# A helical minibinder against the TsaA-like domain of PYRAB06630

The binder covers a surface of mostly nonpolar β-strand residues, bordered by loops and short helical segments bearing aromatic, proline and charged side chains. This surface belongs to the TsaA-like domain of PYRAB06630, a probable S-adenosyl-L-methionine-binding protein from *Pyrococcus abyssi*.

Target sequence: YRPIGIIHSPFKEPKDVPIQASAAKDIEGTVEVFPEFSEGLKDIEEFSHIILIYHFHRAKFKGLLVEPYMHEEKHGVFATRAPARPNPIGISVVRLVERKGNILRIRDVDILDGTPLLDIKPYVPEFDVREN

Starting binder sequence: HNEDKLLSPRERAELAEFKKIFRDYLEDFEGLLEEYGGYFPEARADYEALKAAVDGFDPVTYKERSEQMSNVSGKIQVLNDYTYRAMDMEEAAG

Predicted structure:
Amino acid sequence: YRPIGIIHSPFKEPKDVPIQASAAKDIEGTVEVFPEFSEGLKDIEEFSHIILIYHFHRAKFKGLLVEPYMHEEKHGVFATRAPARPNPIGISVVRLVERKGNILRIRDVDILDGTPLLDIKPYVPEFDVREN
Amino acid sequence: HNEDKLLSPRERAELAEFKKIFRDYLEDFEGLLEEYGGYFPEARADYEALKAAVDGFDPVTYKERSEQMSNVSGKIQVLNDYTYRAMDMEEAAG
Repeated sequence: YRPIGIIHSPFKEPKDVPIQASAAKDIEGTVEVFPEFSEGLKDIEEFSHIILIYHFHRAKFKGLLVEPYMHEEKHGVFATRAPARPNPIGISVVRLVERKGNILRIRDVDILDGTPLLDIKPYVPEFDVREN
Repeated sequence: HNEDKLLSPRERAELAEFKKIFRDYLEDFEGLLEEYGGYFPEARADYEALKAAVDGFDPVTYKERSEQMSNVSGKIQVLNDYTYRAMDMEEAAG
């Protein structure tokens, strides 16, 4: 699996990302979907909200992306195994304002600038209840 | 009433996929708790709240989907904040 795009926001450092949902309200960002994946965006603009699944790419927590390592001796090529854990994922609901080609304009952004996008899902808010 | 309308089989399959993604999120967050839990005394309780919400995630009506998705996503936002705070600590340490 590989990134399908990049999330852009005004938050350049982890400490800048809003803590409260109200602090993220109406903050604009964009999602750039790589051209080879842009067909997956068909009809996405019919949804008022989308779910972004992304990679906390600057997180260095132990056990994530662990390279095989056989002590500090000069073995080199062995052969321990593939990385033990997937990268940590993040999940955010954002408002979809506009699509222009492979670029989505979004609001309520609570995600670090430059974050790799892994997937997009439509989000369907509550239906109107029957009016009396 | 429309809020009691049943989800279609396709919609329920999509929600089962979301539940798997939410469980993956929980597993990834456990790594943060193991390494950084001591710096965030409330993080364990907030993790358990999300875990309970995900364990109970099984919407069958449009109203339940709205309520349960909102509840889970709100709790995930709380845990995302711990993740960014831990990232900030790592970057400050070098």

The 94-residue binder meets the target through helices 1 and 3. All structures are computed, and each change in binding reflects how a structure prediction model rates the interface, not a measurement. Every design is made from, and compared with, the best one so far, called the working design. Replacements always refer to the binder.

## p.Ile21Pro, p.Asp28Phe and p.Ser66His

Together, p.Ile21Pro, p.Asp28Phe and p.Ser66His leave predicted affinity about the same and are not kept. In helix 1, Pro21 still touches the target's Ile53 but exchanges Ile91 for Lys121. Binder position 28 gives up a salt bridge to target Arg85 and a hydrogen bond to the Ile89 backbone, while its new ring lies against Phe56, Phe61, Asn87 and Pro88. In helix 3, His66 meets target Glu126 as serine does. The added packing may offset the lost polar bonds and the strain of a helical proline.

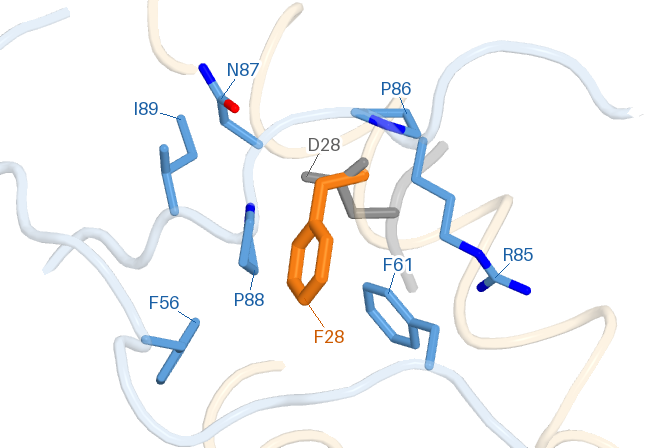
Close-up of p.Asp28Phe, with the old side chain in gray, the new one in orange and target residues, including Phe56, Phe61, Arg85 and Pro88, in blue. Each close-up shows one of several predicted models, with close polar atoms joined by dashes; the text goes by what most predictions agree on, which may be fewer bonds.

## p.Gln77Glu and p.Tyr84Ala

The pair p.Gln77Glu and p.Tyr84Ala is expected to reduce affinity sharply and is discarded. In the working design, Gln77 rests on target Ala21. Further along helix 3, Tyr84 sits among the target's Pro14, Val17, Phe56, Ile111 and Leu112, hydrogen bonding to the Leu112 backbone. The variant cannot be placed reliably. Alanine would leave the tyrosine's pocket largely empty, a plausible cause, although the new charge at binder position 77 may contribute.

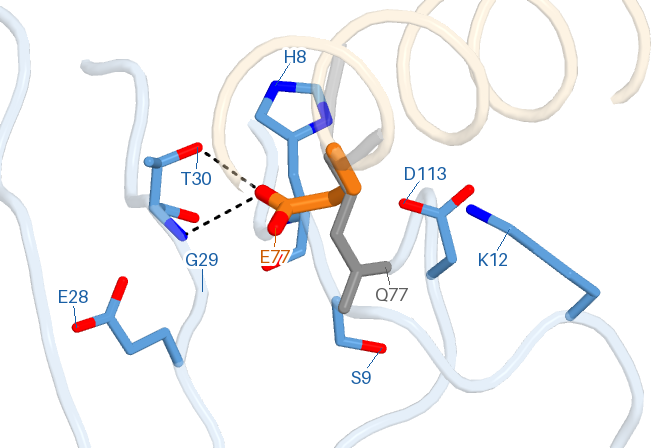
The p.Gln77Glu site, with the old binder laid onto the new pose, near target His8, Lys12, Glu28 and Asp113.

## p.His1Tyr, p.Glu3Asn and p.Ser66Lys

A design carrying p.His1Tyr, p.Glu3Asn and p.Ser66Lys is far less likely to bind, by the model, and is dropped. The binder's His1 and Glu3 lie in a loop with no lasting hold on the target, while its Ser66 touches target Glu126. Lysine would seem to suit that acidic neighbour, yet no dependable binding mode emerges. The contacts do not explain this result.

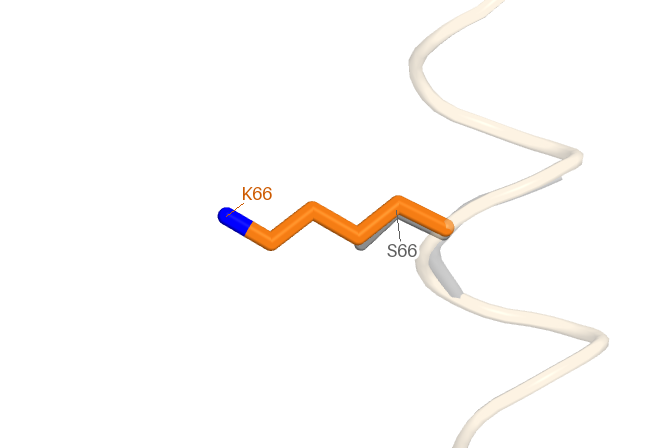
The p.Ser66Lys site, with the old binder laid onto the new pose and no target residue near enough to draw.

## p.Ile21Leu and p.Ile76Met

Little change in affinity is expected from p.Ile21Leu with p.Ile76Met, so the working design stands. Binder Leu21 retains the target's Ile53 and Ile91 and adds Ile89, while Met76 in helix 3 stays on target Ile91. Elsewhere, binder Glu27 and Asp28 gain salt bridges to target Arg81. The strand isoleucines appear to accept nonpolar partners of somewhat different shapes.

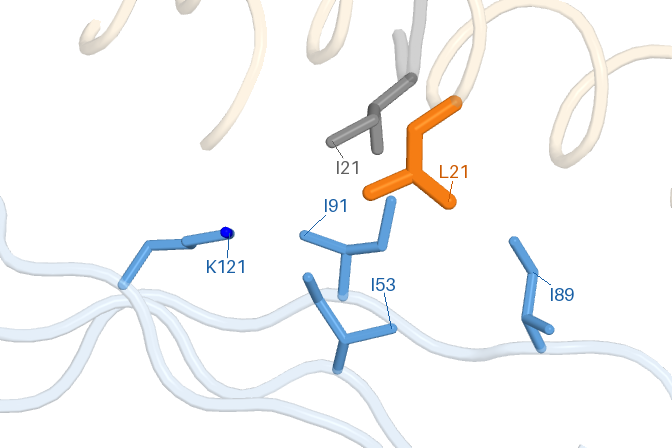
The p.Ile21Leu replacement beside target Ile53, Ile89, Ile91 and Lys121.

## p.Phe22Trp and p.Asp28Met

By the model, p.Phe22Trp and p.Asp28Met make binding much less likely, and neither is retained. The new pose is too uncertain to interpret. In the working design, Phe22 of helix 1 presses against target Ile91, where the larger tryptophan may not fit. Methionine also cannot reproduce the polar bonds of binder Asp28, but the earlier tolerance of phenylalanine there points tentatively toward the tryptophan.

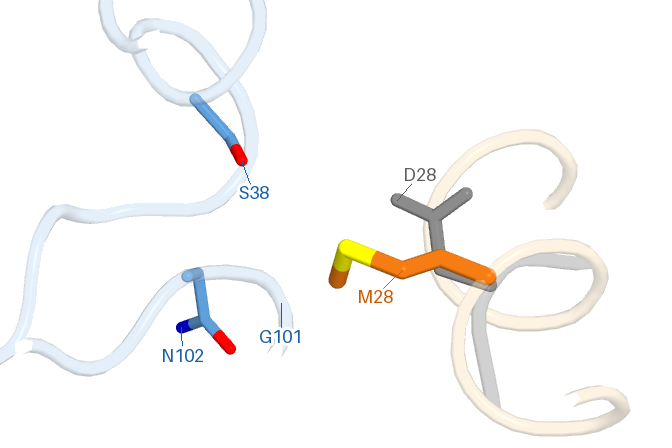
The p.Asp28Met site, with the old binder superimposed on the new pose, near target Ser38, Gly101 and Asn102.

## p.Glu35Leu, p.Tyr62Phe and p.Met87Glu

A large reduction in affinity is expected from p.Glu35Leu, p.Tyr62Phe and p.Met87Glu, which are set aside. Beforehand, binder Glu35 hydrogen bonds to the backbone of target Lys62, and binder Tyr62 only grazes target Phe127. Met87, in helix 3, lies among the target's Pro14, Phe56, Arg58 and Ala59. Afterwards, the model finds no convincing arrangement. Burying a carboxylate in place of methionine could be costly even beside an arginine, though this design does not separate the replacements.

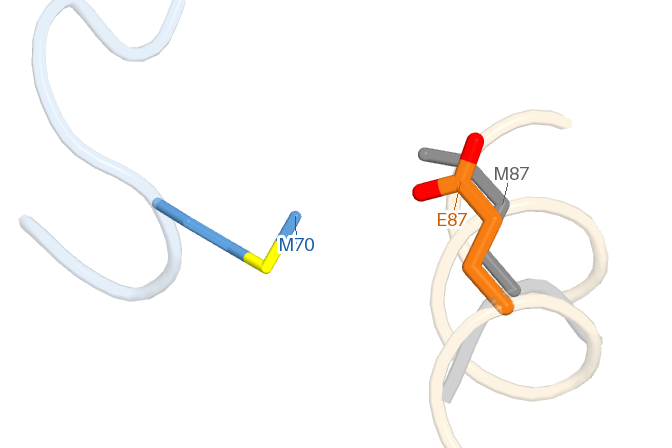
The p.Met87Glu site and target Met70, with the old binder laid onto the new pose.

## p.Asp28Tyr, p.Tyr62Ile and p.Gln77Ile

With p.Asp28Tyr, p.Tyr62Ile and p.Gln77Ile, the design is far less likely to bind, by the model, and is not taken forward. The binder loses the aspartate that bonds to target Arg85 and Ile89, the ring near Phe127 and the glutamine on Ala21. Its new placement is unreliable, so the cause remains unresolved.

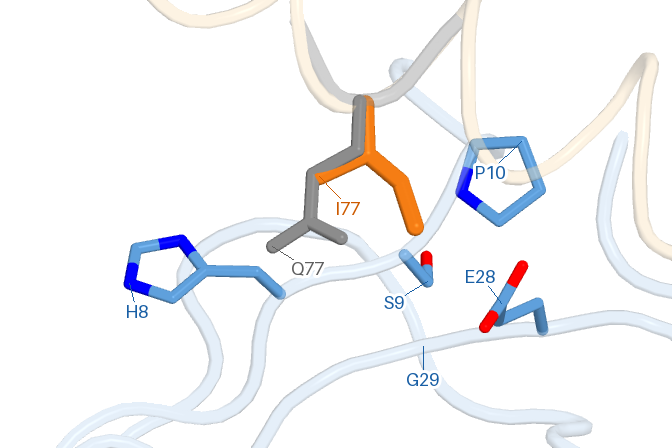
The p.Gln77Ile site, with the old binder overlaid on the new pose, near target His8, Pro10 and Glu28.

## p.Tyr25Val and p.Ile76Met

Combining p.Tyr25Val with p.Ile76Met is expected to reduce affinity, leaving the working design unchanged. Tyr25 of helix 1 spans the target's Ile89, Gly90 and Ile91, whereas valine reaches only the isoleucines. Binder Ile21 also loses target Ile91, although binder Met76 holds it. Because Met76 is tolerated in an earlier design, valine is the likelier cause: glycine leaves a flat stretch of strand that a ring can cover and a short, branched side chain may miss.

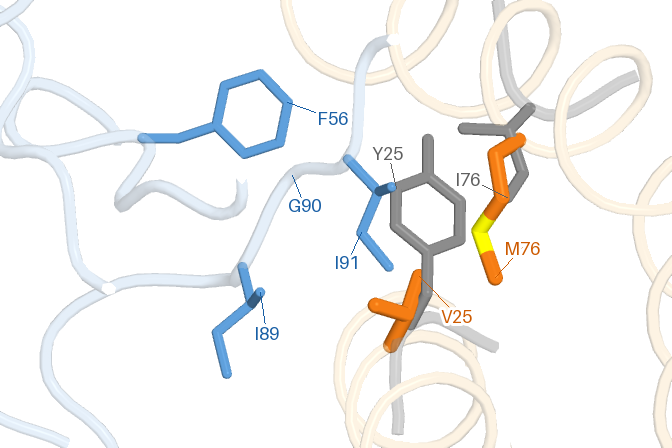
The p.Tyr25Val and p.Ile76Met replacements with target Phe56, Ile89, Gly90 and Ile91.

## p.Ser73Leu and p.Asp81Gln

The replacements p.Ser73Leu and p.Asp81Gln are expected to enhance affinity, and both enter the working design. Ser73 of helix 3 scarcely reaches target Val93, but leucine settles against Ile51, Val93 and Tyr123. Binder Gln81 stays on target Ile19, removing a charge beside that nonpolar residue, and binder Asp24 gains a salt bridge to target Arg85. Filling a hydrophobic gap with leucine is an attractive explanation, although either replacement may contribute.

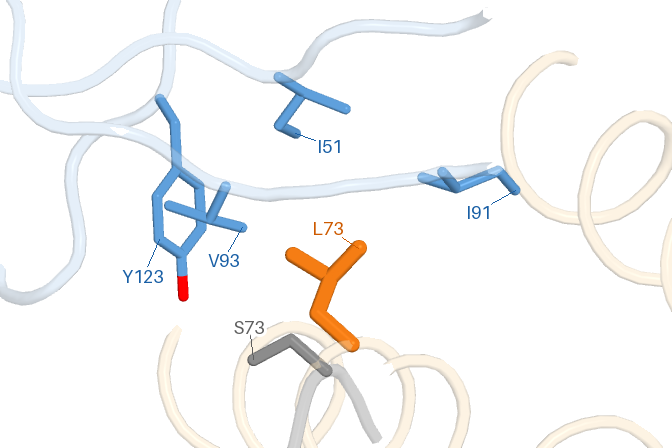
The p.Ser73Leu replacement among target Ile51, Ile91, Val93 and Tyr123.

## p.Asn2Gly and p.Leu73Met

By the model, binding is about as likely after p.Asn2Gly and p.Leu73Met, and neither is adopted. Binder position 2 brushes target Phe127 with either residue. Binder Met73 keeps target Val93 but turns from Ile51 and Tyr123 toward Ile91 and Ser92, while binder Asn80 loses its hydrogen bond to target Tyr54. Methionine seems to offer another way of filling the same space.

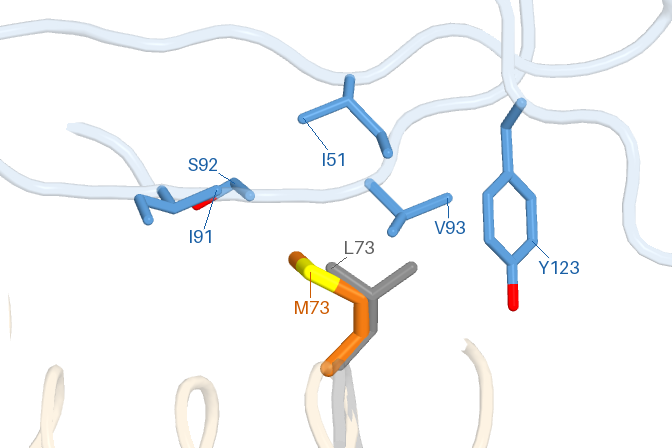
The p.Leu73Met replacement with target Ile51, Ile91, Ser92, Val93 and Tyr123.

## p.Tyr25Phe and p.Leu73Met

Pairing p.Tyr25Phe with p.Leu73Met has no appreciable effect on expected affinity, so the working design keeps Tyr25 and Leu73. Methionine makes the same contacts as in the preceding design, and binder Asp24 loses its salt bridge to target Arg85. Phenylalanine covers the target's Ile89, Gly90 and Ile91 just as tyrosine does, suggesting that the ring matters more here than the hydroxyl.

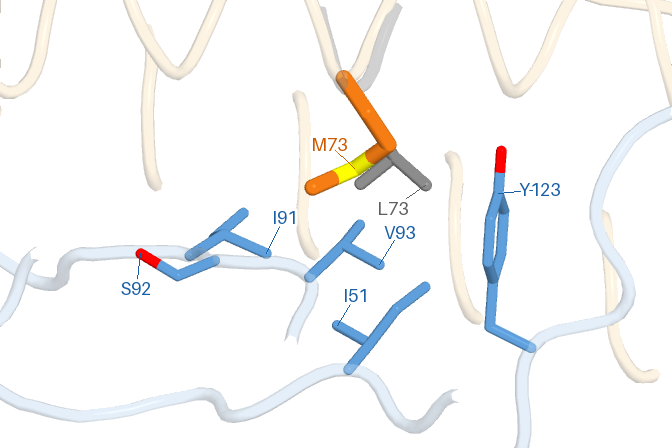
Target Ile51, Ile91, Ser92, Val93 and Tyr123 around p.Leu73Met.

## p.Ala86Ile and p.Asp88Ala

A slight enhancement of affinity is expected from p.Ala86Ile and p.Asp88Ala, and both are carried forward. In helix 3, Ala88 touches target Pro14 as well as Lys15, the aspartate's partner. Binder Ile86 loses the alanine's contact with target Phe61, and binder Thr83 also leaves that ring. A methyl group may suit the proline better than a carboxylate does, and alanine favors helices, but these mixed changes only partly explain the gain.

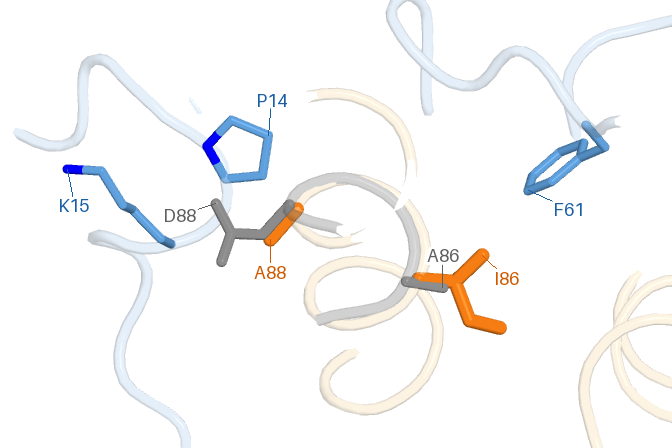
The p.Asp88Ala and p.Ala86Ile replacements with target Pro14, Lys15 and Phe61.

## p.Glu17Gln and p.Gln77His

The design with p.Glu17Gln and p.Gln77His is about equally likely to bind, by the model, and is not kept. Neutralizing position 17 in helix 1 removes both a salt bridge to target Lys121 and a repulsive approach to Asp119, effects that may cancel. Binder Gln77 by now only skims target Ala21 and Asp110. Histidine engages both and hydrogen bonds to Asp110, without a net benefit for the pair.

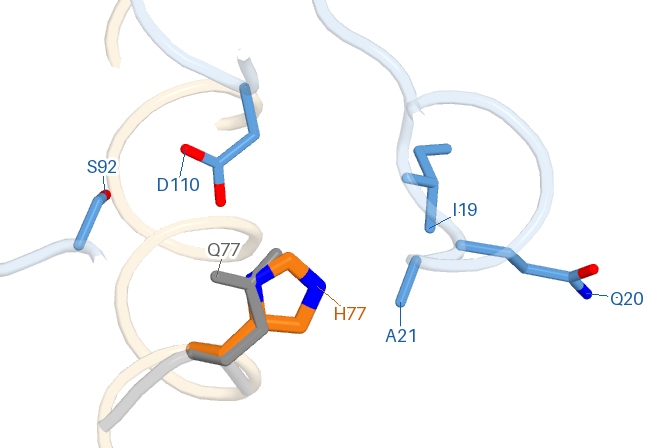
The p.Gln77His replacement near target Ile19, Ala21 and Asp110.

## p.Glu11Gln and p.Asp28Asn

Predicted affinity holds roughly steady with p.Glu11Gln and p.Asp28Asn, and the working design stays as it is. Binder position 11 makes no persistent target contact in either form. Binder Asn28 remains on target Pro88 but lacks the hydrogen bond to the Ile89 backbone. The aspartate has no salt bridge in this working design, which may be why its charge seems dispensable.

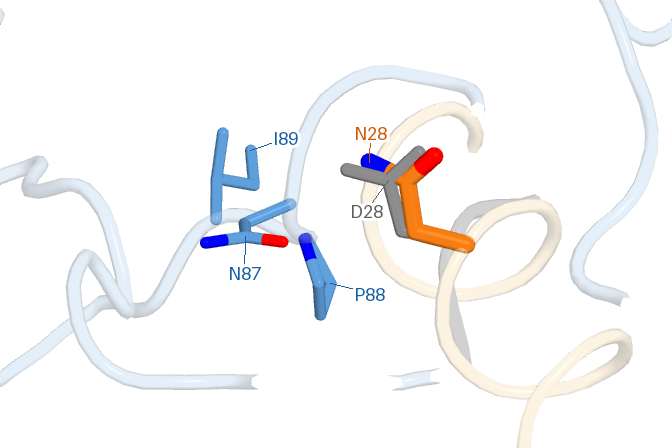
The p.Asp28Asn replacement beside target Asn87, Pro88 and Ile89.

## p.Ile21Val and p.Tyr84Asn

Introducing p.Ile21Val and p.Tyr84Asn is expected to reduce affinity, and both are rejected. Binder Val21 preserves the contacts with target Ile53 and Ile91. Binder Asn84, however, touches only target Val17, losing the rest of the pocket and the bond to the Leu112 backbone, and the binder shifts on the target. Together with the earlier alanine variant, this suggests that the pocket needs a large ring, although neither design changes the tyrosine alone.

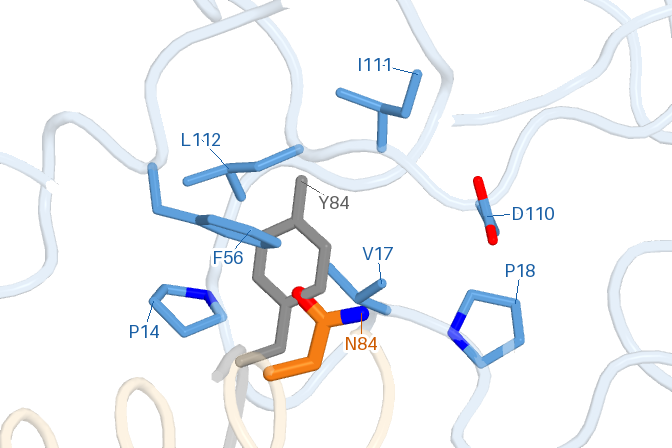
The p.Tyr84Asn replacement with target Pro14, Val17, Phe56, Ile111 and Leu112.

## p.Glu3Gly, p.Asp24Leu and p.Asp28Asn

With p.Glu3Gly, p.Asp24Leu and p.Asp28Asn, the design is slightly more likely to bind, by the model, and becomes the working design. Position 24 in helix 1 trades a hydrogen bond to target Tyr1 for nonpolar contact with Ile89. Binder Asn28 this time keeps both target Pro88 and the Ile89 backbone bond, while binder Gly3 grazes target Phe127. Binder Glu17 loses its interactions with target Asp119 and Lys121, and binder Tyr25 slips off target Gly90. Leucine plausibly extends the hydrophobic interface, but its share of the gain is not isolated.

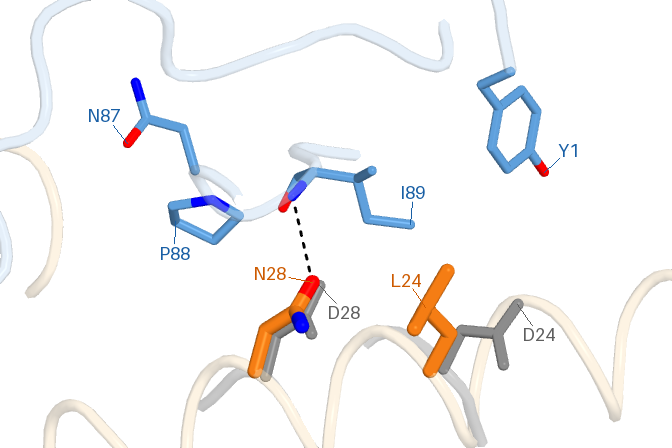
The p.Asp28Asn and p.Asp24Leu replacements with target Tyr1, Asn87, Pro88 and Ile89.

## The resulting design and the target's preferences

The best design of the series carries p.Glu3Gly, p.Asp24Leu, p.Asp28Asn, p.Ser73Leu, p.Asp81Gln, p.Ala86Ile and p.Asp88Ala. By the model, it is far more likely to bind than the starting design, and its interface is predicted with confidence.

Final binder sequence: HNGDKLLSPRERAELAEFKKIFRLYLENFEGLLEEYGGYFPEARADYEALKAAVDGFDPVTYKERSEQMSNVLGKIQVLNQYTYRIMAMEEAAG

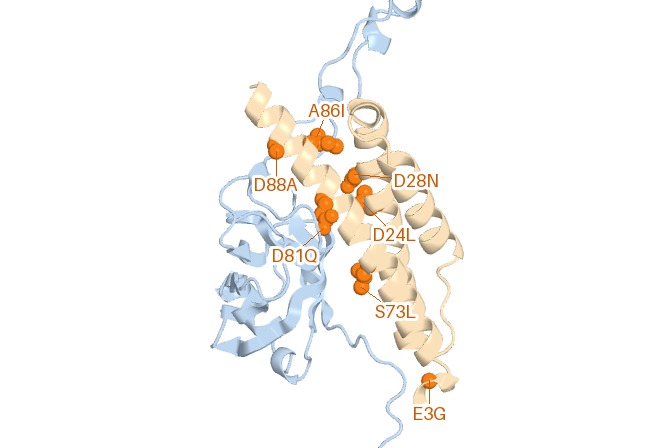
The whole final complex, with the target in pale blue, the binder in pale orange and side chains that differ from the start as orange spheres.

The predictions favor a continuous nonpolar cover over the target's Ile51, Ile53, Ile89, Ile91 and Val93. The binder supplies it with phenylalanines at 18 and 22, aliphatic residues at 21, 24 and 76, tyrosine or phenylalanine at 25, and leucine or methionine at 73. Around target Pro14 and Phe56, they favor binder Tyr84 and Met87, with a small alanine at 88.

In the favored design, neutral amides meet the target's exposed backbone: binder Asn28, Asn80 and Gln81 bond to target Ile89, Ile91 and Ile19, respectively. Salt bridges lie toward the rim, from binder Glu34 and Glu91 to target Arg85 and Arg58.

Since every replacement is assessed in company, the cautions remain inferences. The predictions chiefly disfavor designs that shrink the binder's rings at 25 or 84, enlarge the ring at 22, or place a negative charge at 87.